# Reading a nanobody interface on a HicB family protein

The surface this nanobody covers is mostly helical, a patch of a HicB family protein from Desulfovibrionaceae where methionine, phenylalanine and leucine lie among acidic side chains, with loops and further helix at the margins. The structures and binding effects described here may be plausible, but all are computed and none is measured.

The target sequence: MKYMALLNKEKHGFGVSFPDFPDCTTFGADEEEAVDMAHEALAMFVELQLESGMDLPEPMSKQDVLDLPGTGDKKIFGVEVSDDGTDFEAVELTLHRYLLERIEQYADKYGVAPADFLAVAAREAMRKDVFKE

The starting nanobody: QVQLVESGGGLVQAGGSLRLSCAASGYISSSYRLGWFRQAPGKEREGVAAMYESFGIYLYADSVKGRFTISRDKGKNTVYLQMDSLKPEDTATYYCAAWRRIGRDDLEWHWGQGTQVTVSS

Predicted starting complex, target first:
């Protein structure tokens, strides 16, 4: 299913909001990052909503969103999300055996799967932009 | 193992407030979702509030939005539900839950035993 998002230029980047999910907002330093963050934020919001037994709203059409007050200076785009909120892909990774052992031990210490640890670590690394010079 | 124990339920008059607490034993990592559910007699259990701390996401059922607030104290390993402007319709057994994804379609759930909230008119 597809929900409309609104992109709004702000002082330090771009904010994203979803008319169908008033509490779902995100932000990016530039337009490309804001769009990427919008996809991730909506996916996680929808997943939590479905896990919590809460219904998803019926998506507003693009025209319905354009008719809302205060949208005239905002860019509109669509964001795809899974109907059941389970949009996972399996990937094969090759890691040095010592690093993998440390990942597994750390994850086990805190009662999480290694994949969940890696997802959290990846989100944190991207948020900090750890490869930026 | 995560074990959850609720407290703070009771009898309150309409318009009043209660604060539910959920003390957790065992470590609750950022991969856990945390939430409150409720079940009134003759009804199905329904989600009330949920949080996913690693993304800063907070959700509320429409029936409680603006009146209830979920929060967490990491230092005390405790999850709270602040309930304000209570209505007789909020009368239910309230359950604390913690859950995480353990597979593509698999969730692992931990539930408290529940605490009764009764709102008199």
């Amino acid at each position: 299913m597809k929900y409309m998002a609104l992109l709004n230029k702000e002082k330090h980047g771009f904010g994203v909001s979803f008319p169908d999910f008033p509490d779902c907002t995100t932000f990016g330093a530039d337009e490309e990052e804001a769009v990427d963050m919008a996809h991730e934020a909506l996916a996680m919001f929808v997943e939590l909503q479905l896990e919590s037994g809460m219904d998803l709203p019926e998506p507003m059409s693009k025209q319905d969103v354009l008719d809302l007050p205060g949208t005239g200076d905002k860019k509109i785009f669509g964001v795809e999300v899974s109907d059941d909120g389970t949009d996972f892909e399996a990937v094969e990774l090759t890691l040095h055996r010592y690093l993998l052992e440390r990942i597994e031990q750390y994850a086990d210490k805190y009662g999480v799967a290694p994949a969940d640890f890696l997802a959290v670590a990846a989100r944190e690394a991207m948020r900090k932009d750890v490869f930026k010079e | 193992q995560v074990q959850l124990v609720e407290s703070g339920g009771g009898l309150v008059q309409a318009g009043g407030s209660l604060r539910l607490s959920c003390a957790a034993s065992g470590y609750i990592s950022s991969s856990y979702r945390l939430g409150w559910f409720r079940q009134a007699p003759g009804k199905e259990r329904e989600g009330v509030a949920a949080m996913y701390e690693s993304f800063g996401i907070y959700l509320y059922a429409d029936s409680v939005k603006g009146r209830f607030t979920i929060s967490r104290d990491k230092g005390k390993n405790t999850v709270y539900l602040q309930m304000d402007s209570l209505k007789p319709e909020d009368t239910a057994t309230y359950y604390c839950a913690a859950w995480r994804r353990i597979g593509r379609d698999d969730l692992e759930w931990h539930w408290g035993q529940g605490t009764q909230v009764t709102v008199s008119s």

Residues are numbered sequentially along each chain, without an antibody numbering scheme. Every change is made in the binder, and each variant is built on and compared with the reference, the best design up to that point.

## 1. Positions 29 and 57

What happens if Ser29 goes to Asp in CDR1 and Ile57 to Leu in CDR2? Predicted affinity rises, and this variant becomes the reference. Leu57 keeps target Met44 and Phe45 but leaves Leu48. Asp29 settles against target Ala113, while binder Ser30 gains hydrogen bonds to Asp116 and the backbone of Gly111 and Ala113. Better anchoring of CDR1 may outweigh the contacts lost, though neither change can be credited alone.

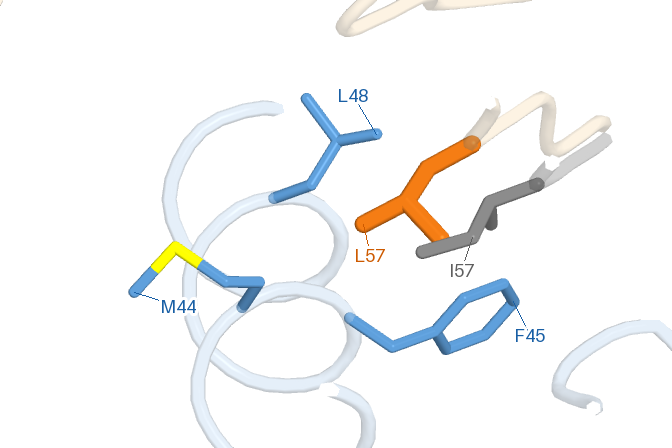
Ile57 to Leu beside Met44, Phe45 and Leu48, with the old side chain gray, the new one orange and target residues blue. Dashes in these pictures mark polar contacts in a single prediction; a bond that most other predictions lack is treated as absent in the text.

## 2. Positions 101 and 105

How does CDR3 respond to Arg101 to Phe with Asp105 to Asn? The pair is predicted to be deleterious. Arg101 forms salt bridges with target Glu47 and Glu51, whereas Phe can only lie against Glu51 and Phe88. Asn105 picks up target Thr86, but that probably cannot repay the lost charge pairing.

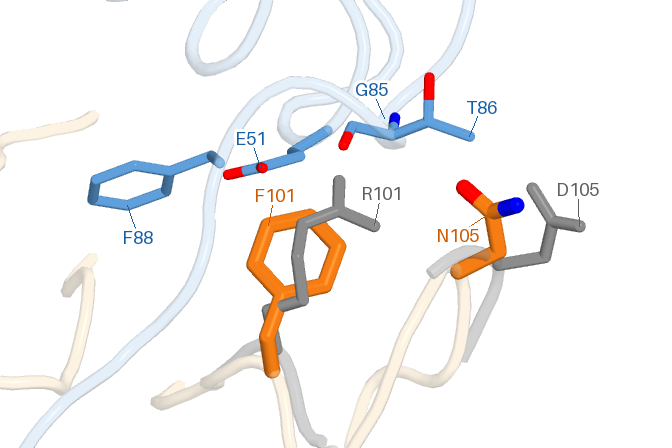
Arg101 to Phe and Asp105 to Asn near target Glu51, Thr86 and Phe88, with the old binder overlaid on the new pose.

## 3. Positions 27 and 33

Suppose CDR1 takes Tyr27 to Asn and Arg33 to Gln? This variant is predicted to bind more weakly. Asn27 loses the tyrosine's hydrogen bond to target Asp108. Uncharged Gln33 only grazes target Glu51, giving up the arginine's salt bridge there and its contact with Leu48. Binder Ser30 also lets go of the target backbone, so the cost may be spread along the loop.

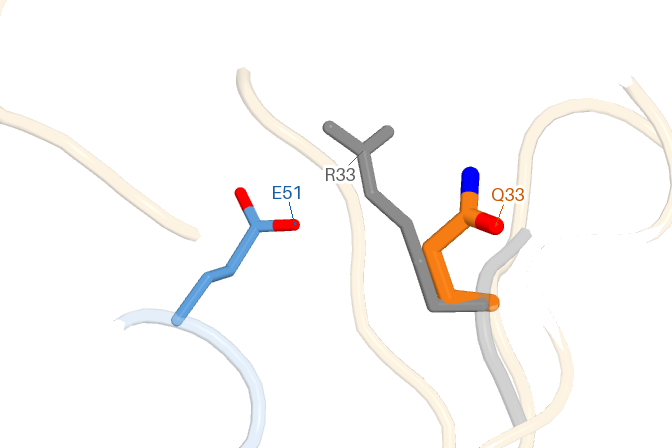
Arg33 to Gln beside target Glu51, with the old binder overlaid on the new pose.

## 4. Positions 52 and 99

What comes of Tyr52 to Ile in CDR2 and Trp99 to Lys in CDR3? Predicted affinity falls sharply. Ile52 keeps target Leu48 and adds Met44, and Lys99 replaces the tryptophan's hydrogen bond to target Glu51 with a salt bridge. However, binder Arg101 and Leu107 both lose Glu51. The lysine may simply displace existing partners, though the two changes are not separated.

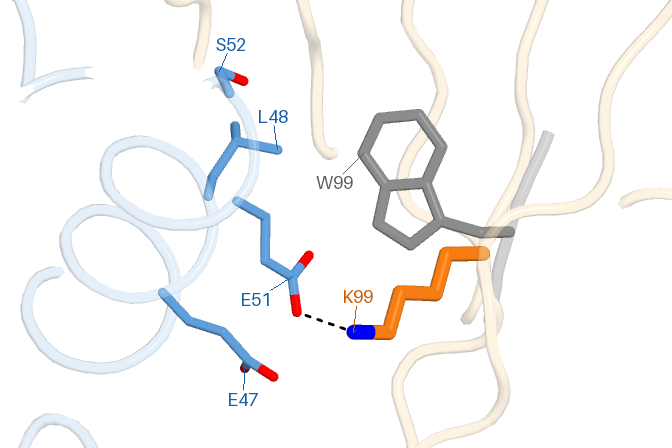
Trp99 to Lys among target Glu47, Leu48, Glu51 and Ser52.

## 5. Positions 51 and 105

What about two arginines, Met51 to Arg in CDR2 and Asp105 to Arg in CDR3? Predicted affinity decreases. Binder position 51 hardly reaches target Leu48 either way, while Arg105 gains a salt bridge to target Asp84. Meanwhile CDR1 rearranges, with Asp29 leaving target Ala113 and Ser30 losing Asp116. A new charge pair at the margin apparently does not offset disturbance elsewhere.

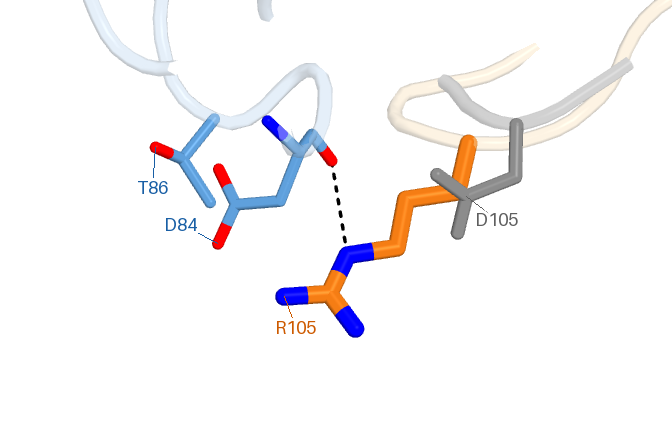
Asp105 to Arg near target Asp84 and Thr86.

## 6. Position 52

How does Tyr52 to Glu fare on its own in CDR2? It is predicted to bind much more tightly and becomes the reference. The tyrosine rests on target Leu48, the glutamate on Met44. Binder Arg33 now reaches Met44 too, and Phe55 gains target Met37 and Glu40. Removing the ring may let these neighbors seat more closely, but the contacts do not explain why an acid suits this position.

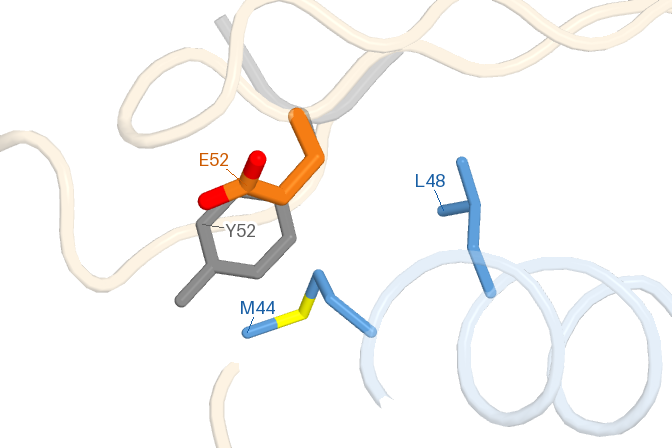
Tyr52 to Glu beside target Met44 and Leu48.

## 7. Position 109

Does Trp109 to Asn matter in CDR3? The change is predicted to be neutral, so the reference stays. The tryptophan merely brushes target Glu51, and the asparagine makes no lasting contact. Even a large side chain seems dispensable when it covers so little of the target.

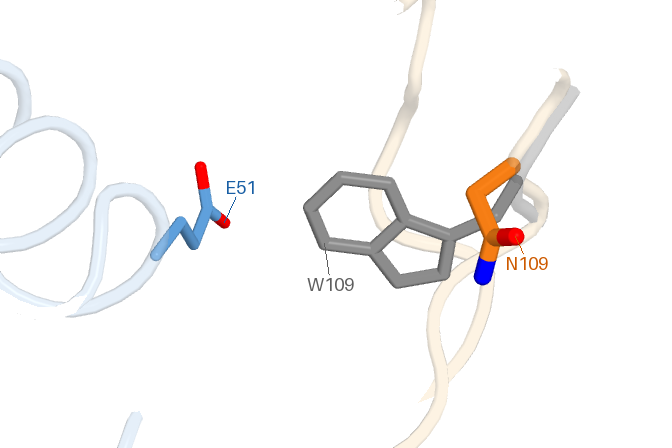
Trp109 to Asn near target Glu51.

## 8. Position 57

What does Leu57 to Val do in CDR2? Predicted affinity falls. Valine keeps target Phe45 and picks up Leu48 but loses Met44. Both side chains are hydrophobic, so shape is the likely difference: valine is shorter and branches next to the backbone, whereas leucine carries its branch farther out.

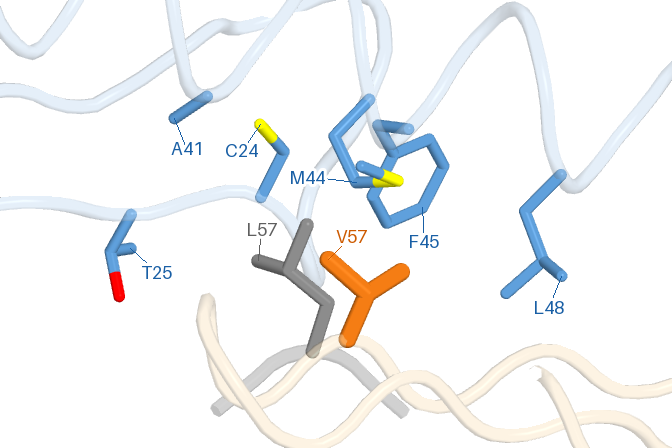
Leu57 to Val among target Cys24, Ala41, Met44, Phe45 and Leu48.

## 9. Positions 55, 58 and 104

And if Phe55 to Tyr and Tyr58 to Thr in CDR2 join Arg104 to Ser in CDR3? The combination is predicted to be beneficial, and all three carry forward. Tyr55 keeps the ring's contacts with target Met37, Glu40, Ala41 and Met44, and adds a hydrogen bond to Glu40. Binder Ser54 now bonds to target Asp116, and Leu57 extends to Cys24 and Ala41. Positions 58 and 104 have little contact before or after, making the new hydroxyl a plausible but unisolated cause.

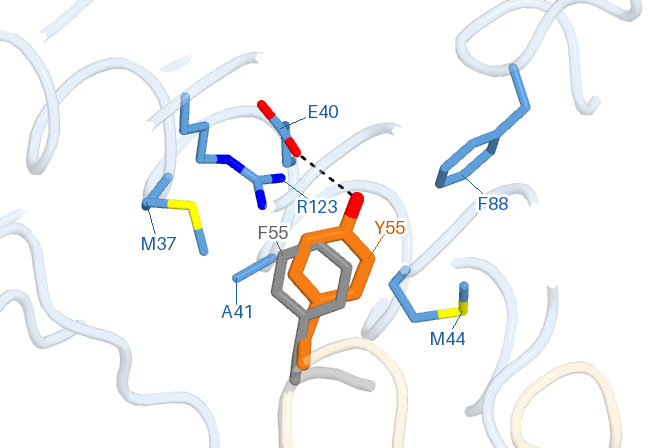
Phe55 to Tyr among target Met37, Glu40, Ala41 and Met44.

## 10. Positions 55 and 59

What follows from Tyr55 to Asn and Leu59 to Val in CDR2? Predicted affinity decreases steeply, and the binder adopts a different pose. Asn55 retains only target Met37. Leu59 covers target Phe45, Leu48, Gln49 and Met54, but Val59 lands on Ala41, Met44 and Phe45. Shrinking both side chains probably removes the fit that holds the loop in place.

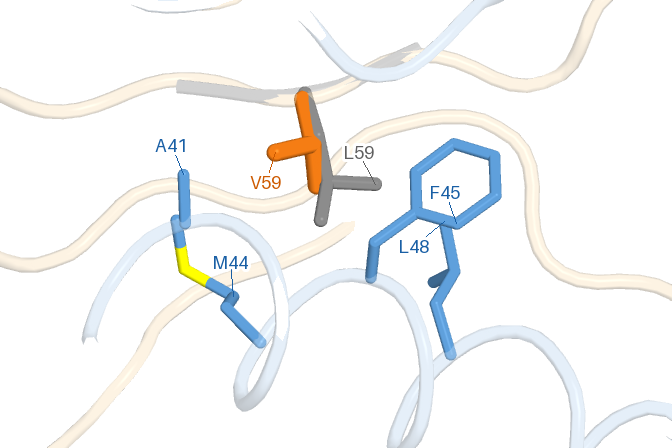
Leu59 to Val near target Ala41, Met44, Phe45 and Leu48, with the old binder overlaid on the new pose.

## 11. Position 33

What is the effect of Arg33 to Val in CDR1? The binder is predicted to bind more weakly. Arginine lays its long chain across target Met44 and Leu48 and pairs its charge with Glu47 and Glu51. Valine keeps only Leu48. As the earlier glutamine also suggests, this site seems to need both reach and positive charge.

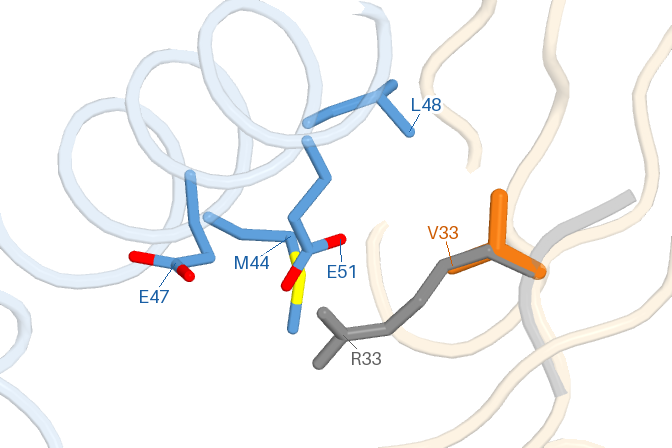
Arg33 to Val among target Met44, Glu47, Leu48 and Glu51.

## 12. Positions 31, 57 and 59

Where do Ser31 to Gly in CDR1, with Leu57 to Ile and Leu59 to Pro in CDR2, lead? Together they are predicted to be strongly deleterious. Position 31 stays at the fringe. Ile57 trades target Cys24 and Ala41 for Leu48, and Pro59 loses Met54. Binder Lys65 loses its salt bridge to target Asp23, and binder Glu52 sits close to the like-charged Asp116. Proline may distort the backbone, but the blame cannot be divided.

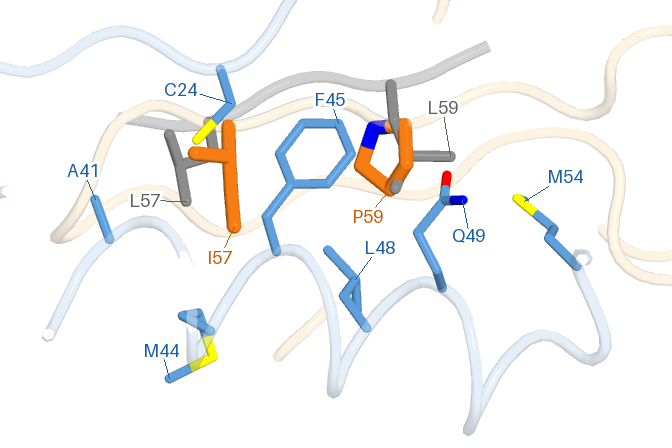
Leu57 to Ile and Leu59 to Pro near target Cys24, Ala41, Phe45, Leu48 and Met54.

## 13. Position 27

How much does Tyr27 to His alter things in CDR1? Predicted affinity is essentially unchanged, and Tyr27 stays. Tyrosine rests on target Asp108 and hydrogen bonds to it, while histidine scarcely reaches it. That bond seems worth little, perhaps because water competes at the edge of the interface.

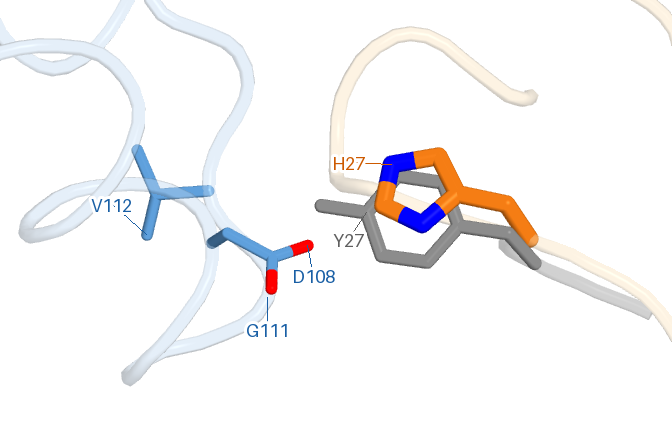
Tyr27 to His near target Asp108, Gly111 and Val112.

## 14. Position 55

And the same exchange in CDR2, Tyr55 to His? Here predicted affinity falls. The smaller ring still touches target Glu40 and Met44 but loses Met37, Ala41 and the hydrogen bond. Binder Ser54 and Leu57 lose contacts too, suggesting that the tyrosine helps position its neighbors.

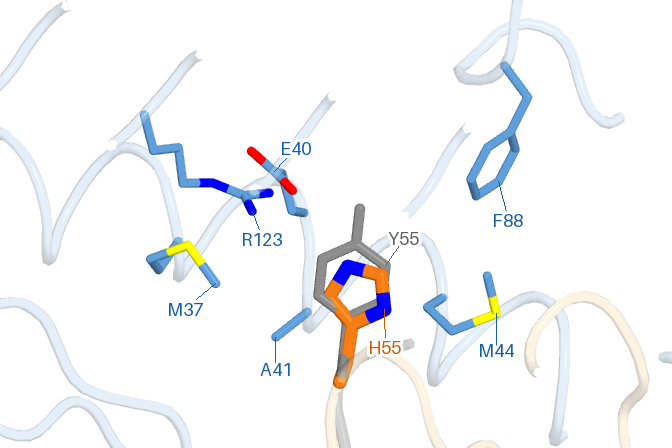
Tyr55 to His among target Met37, Glu40, Ala41 and Met44.

## 15. Position 107

What does Leu107 to Tyr bring to CDR3? It is predicted to be neutral and is not kept. Tyrosine preserves the contact with target Glu51 and adds hydrogen bonds to Glu47 and Glu51. Binder Leu57 loses target Cys24, though, and Trp99 loses Leu48, so gains and losses may cancel.

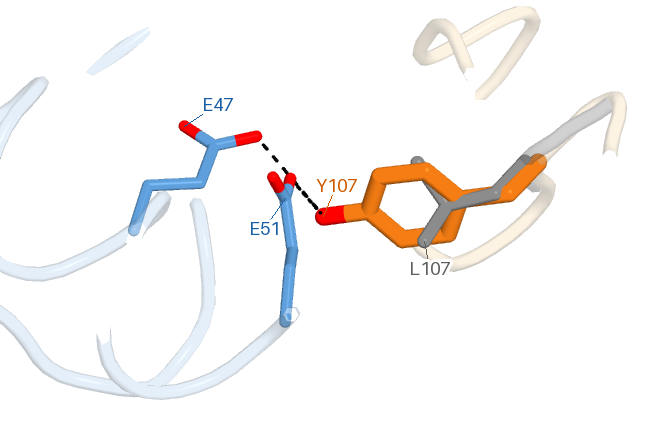
Leu107 to Tyr beside target Glu47 and Glu51.

## 16. Position 59

How is Leu59 to Trp received in CDR2? Predicted affinity holds about level, and Leu59 remains. Tryptophan keeps the leucine's partners, adds target Ser52 and hydrogen bonds to Gln49, while binder Trp99 slips off Leu48. There seems to be room for bulk, but leucine may already cover what matters.

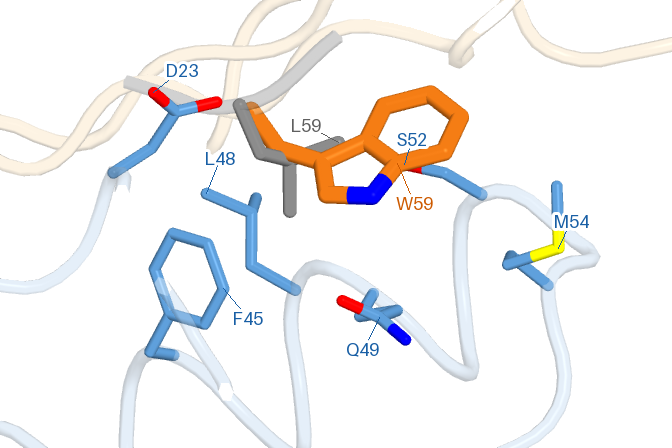
Leu59 to Trp among target Phe45, Leu48, Gln49, Ser52 and Met54.

## 17. Positions 55 and 57

What if CDR2 regains two starting residues, through Tyr55 to Phe and Leu57 to Ile? This variant is predicted to bind more weakly. Phe55 keeps the same packing partners but cannot hydrogen bond to target Glu40, and Ile57 again trades Cys24 and Ala41 for Leu48. Binder Ser54 and Lys65 also lose target Asp116 and Asp23, respectively. The result supports Tyr55 and Leu57 as a pair without separating them.

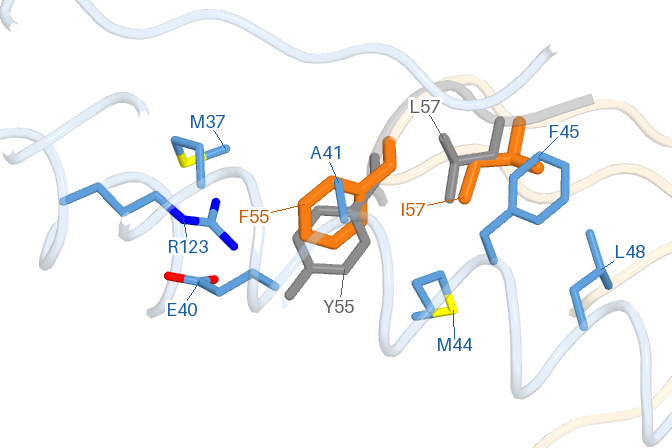
Tyr55 to Phe and Leu57 to Ile near target Met37, Glu40, Ala41, Met44, Phe45 and Leu48.

## 18. Positions 54 and 57

How do Ser54 to Thr and Leu57 to Asp play out in CDR2? Predicted affinity falls a long way. Thr54 keeps the hydrogen bond to target Asp116, but Asp57 holds only Phe45, abandoning Cys24, Ala41 and Met44. Binder Tyr55 loses target Met37, and Lys65 its salt bridge. Placing a charge against this hydrophobic patch is the likelier cause.

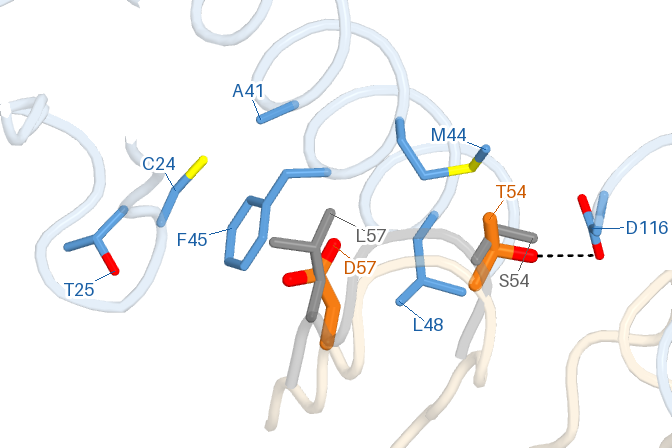
Leu57 to Asp and Ser54 to Thr near target Cys24, Ala41, Met44, Phe45 and Asp116.

## What this target wants from a binder

The best design overall is variant 9, which is predicted to bind far more tightly than the start, with a confidently modelled interface. It carries Ser29 to Asp, Tyr52 to Glu, Phe55 to Tyr, Ile57 to Leu, Tyr58 to Thr and Arg104 to Ser.

Its sequence: QVQLVESGGGLVQAGGSLRLSCAASGYIDSSYRLGWFRQAPGKEREGVAAMEESYGLTLYADSVKGRFTISRDKGKNTVYLQMDSLKPEDTATYYCAAWRRIGSDDLEWHWGQGTQVTVSS

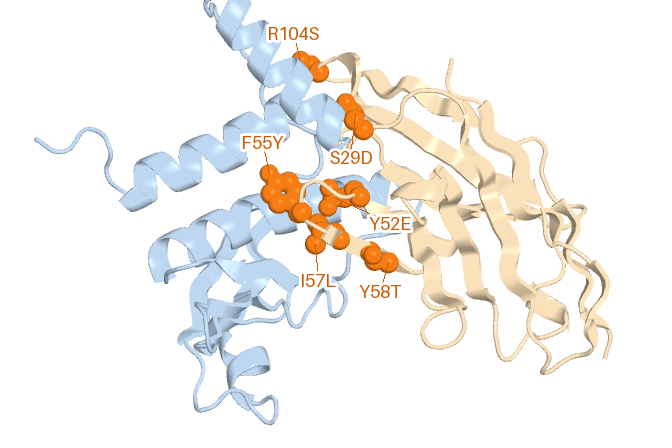
The whole final complex, with the target pale blue, the binder pale orange and side chains that differ from the start as orange spheres.

The predictions favor a CDR2 fitted closely to the target's hydrophobic helix face: tyrosine at binder position 55 to span Met37 through Met44 and bond to Glu40, leucine at 57 over Ala41, Met44 and Phe45, and leucine or tryptophan at 59 over Phe45 and Leu48. At 52 they strongly prefer glutamate to tyrosine, perhaps because it leaves its neighbors room.

Around that core, they favor arginine at binder position 33, and probably 101, facing target Glu47 and Glu51, with Trp99 alongside. Binder Ser30 and Ser54 supply hydrogen bonds to target Asp116, and Lys65 pairs with Asp23, though their separate worth is untested. Positions 27, 107 and 109 tolerate the single changes tried.

The predictions argue against valine or a charge at 57, small side chains at 55 and 59, and removing the charge at 33. They also give little reason to add a hydrogen bond or salt bridge when existing contacts loosen in exchange.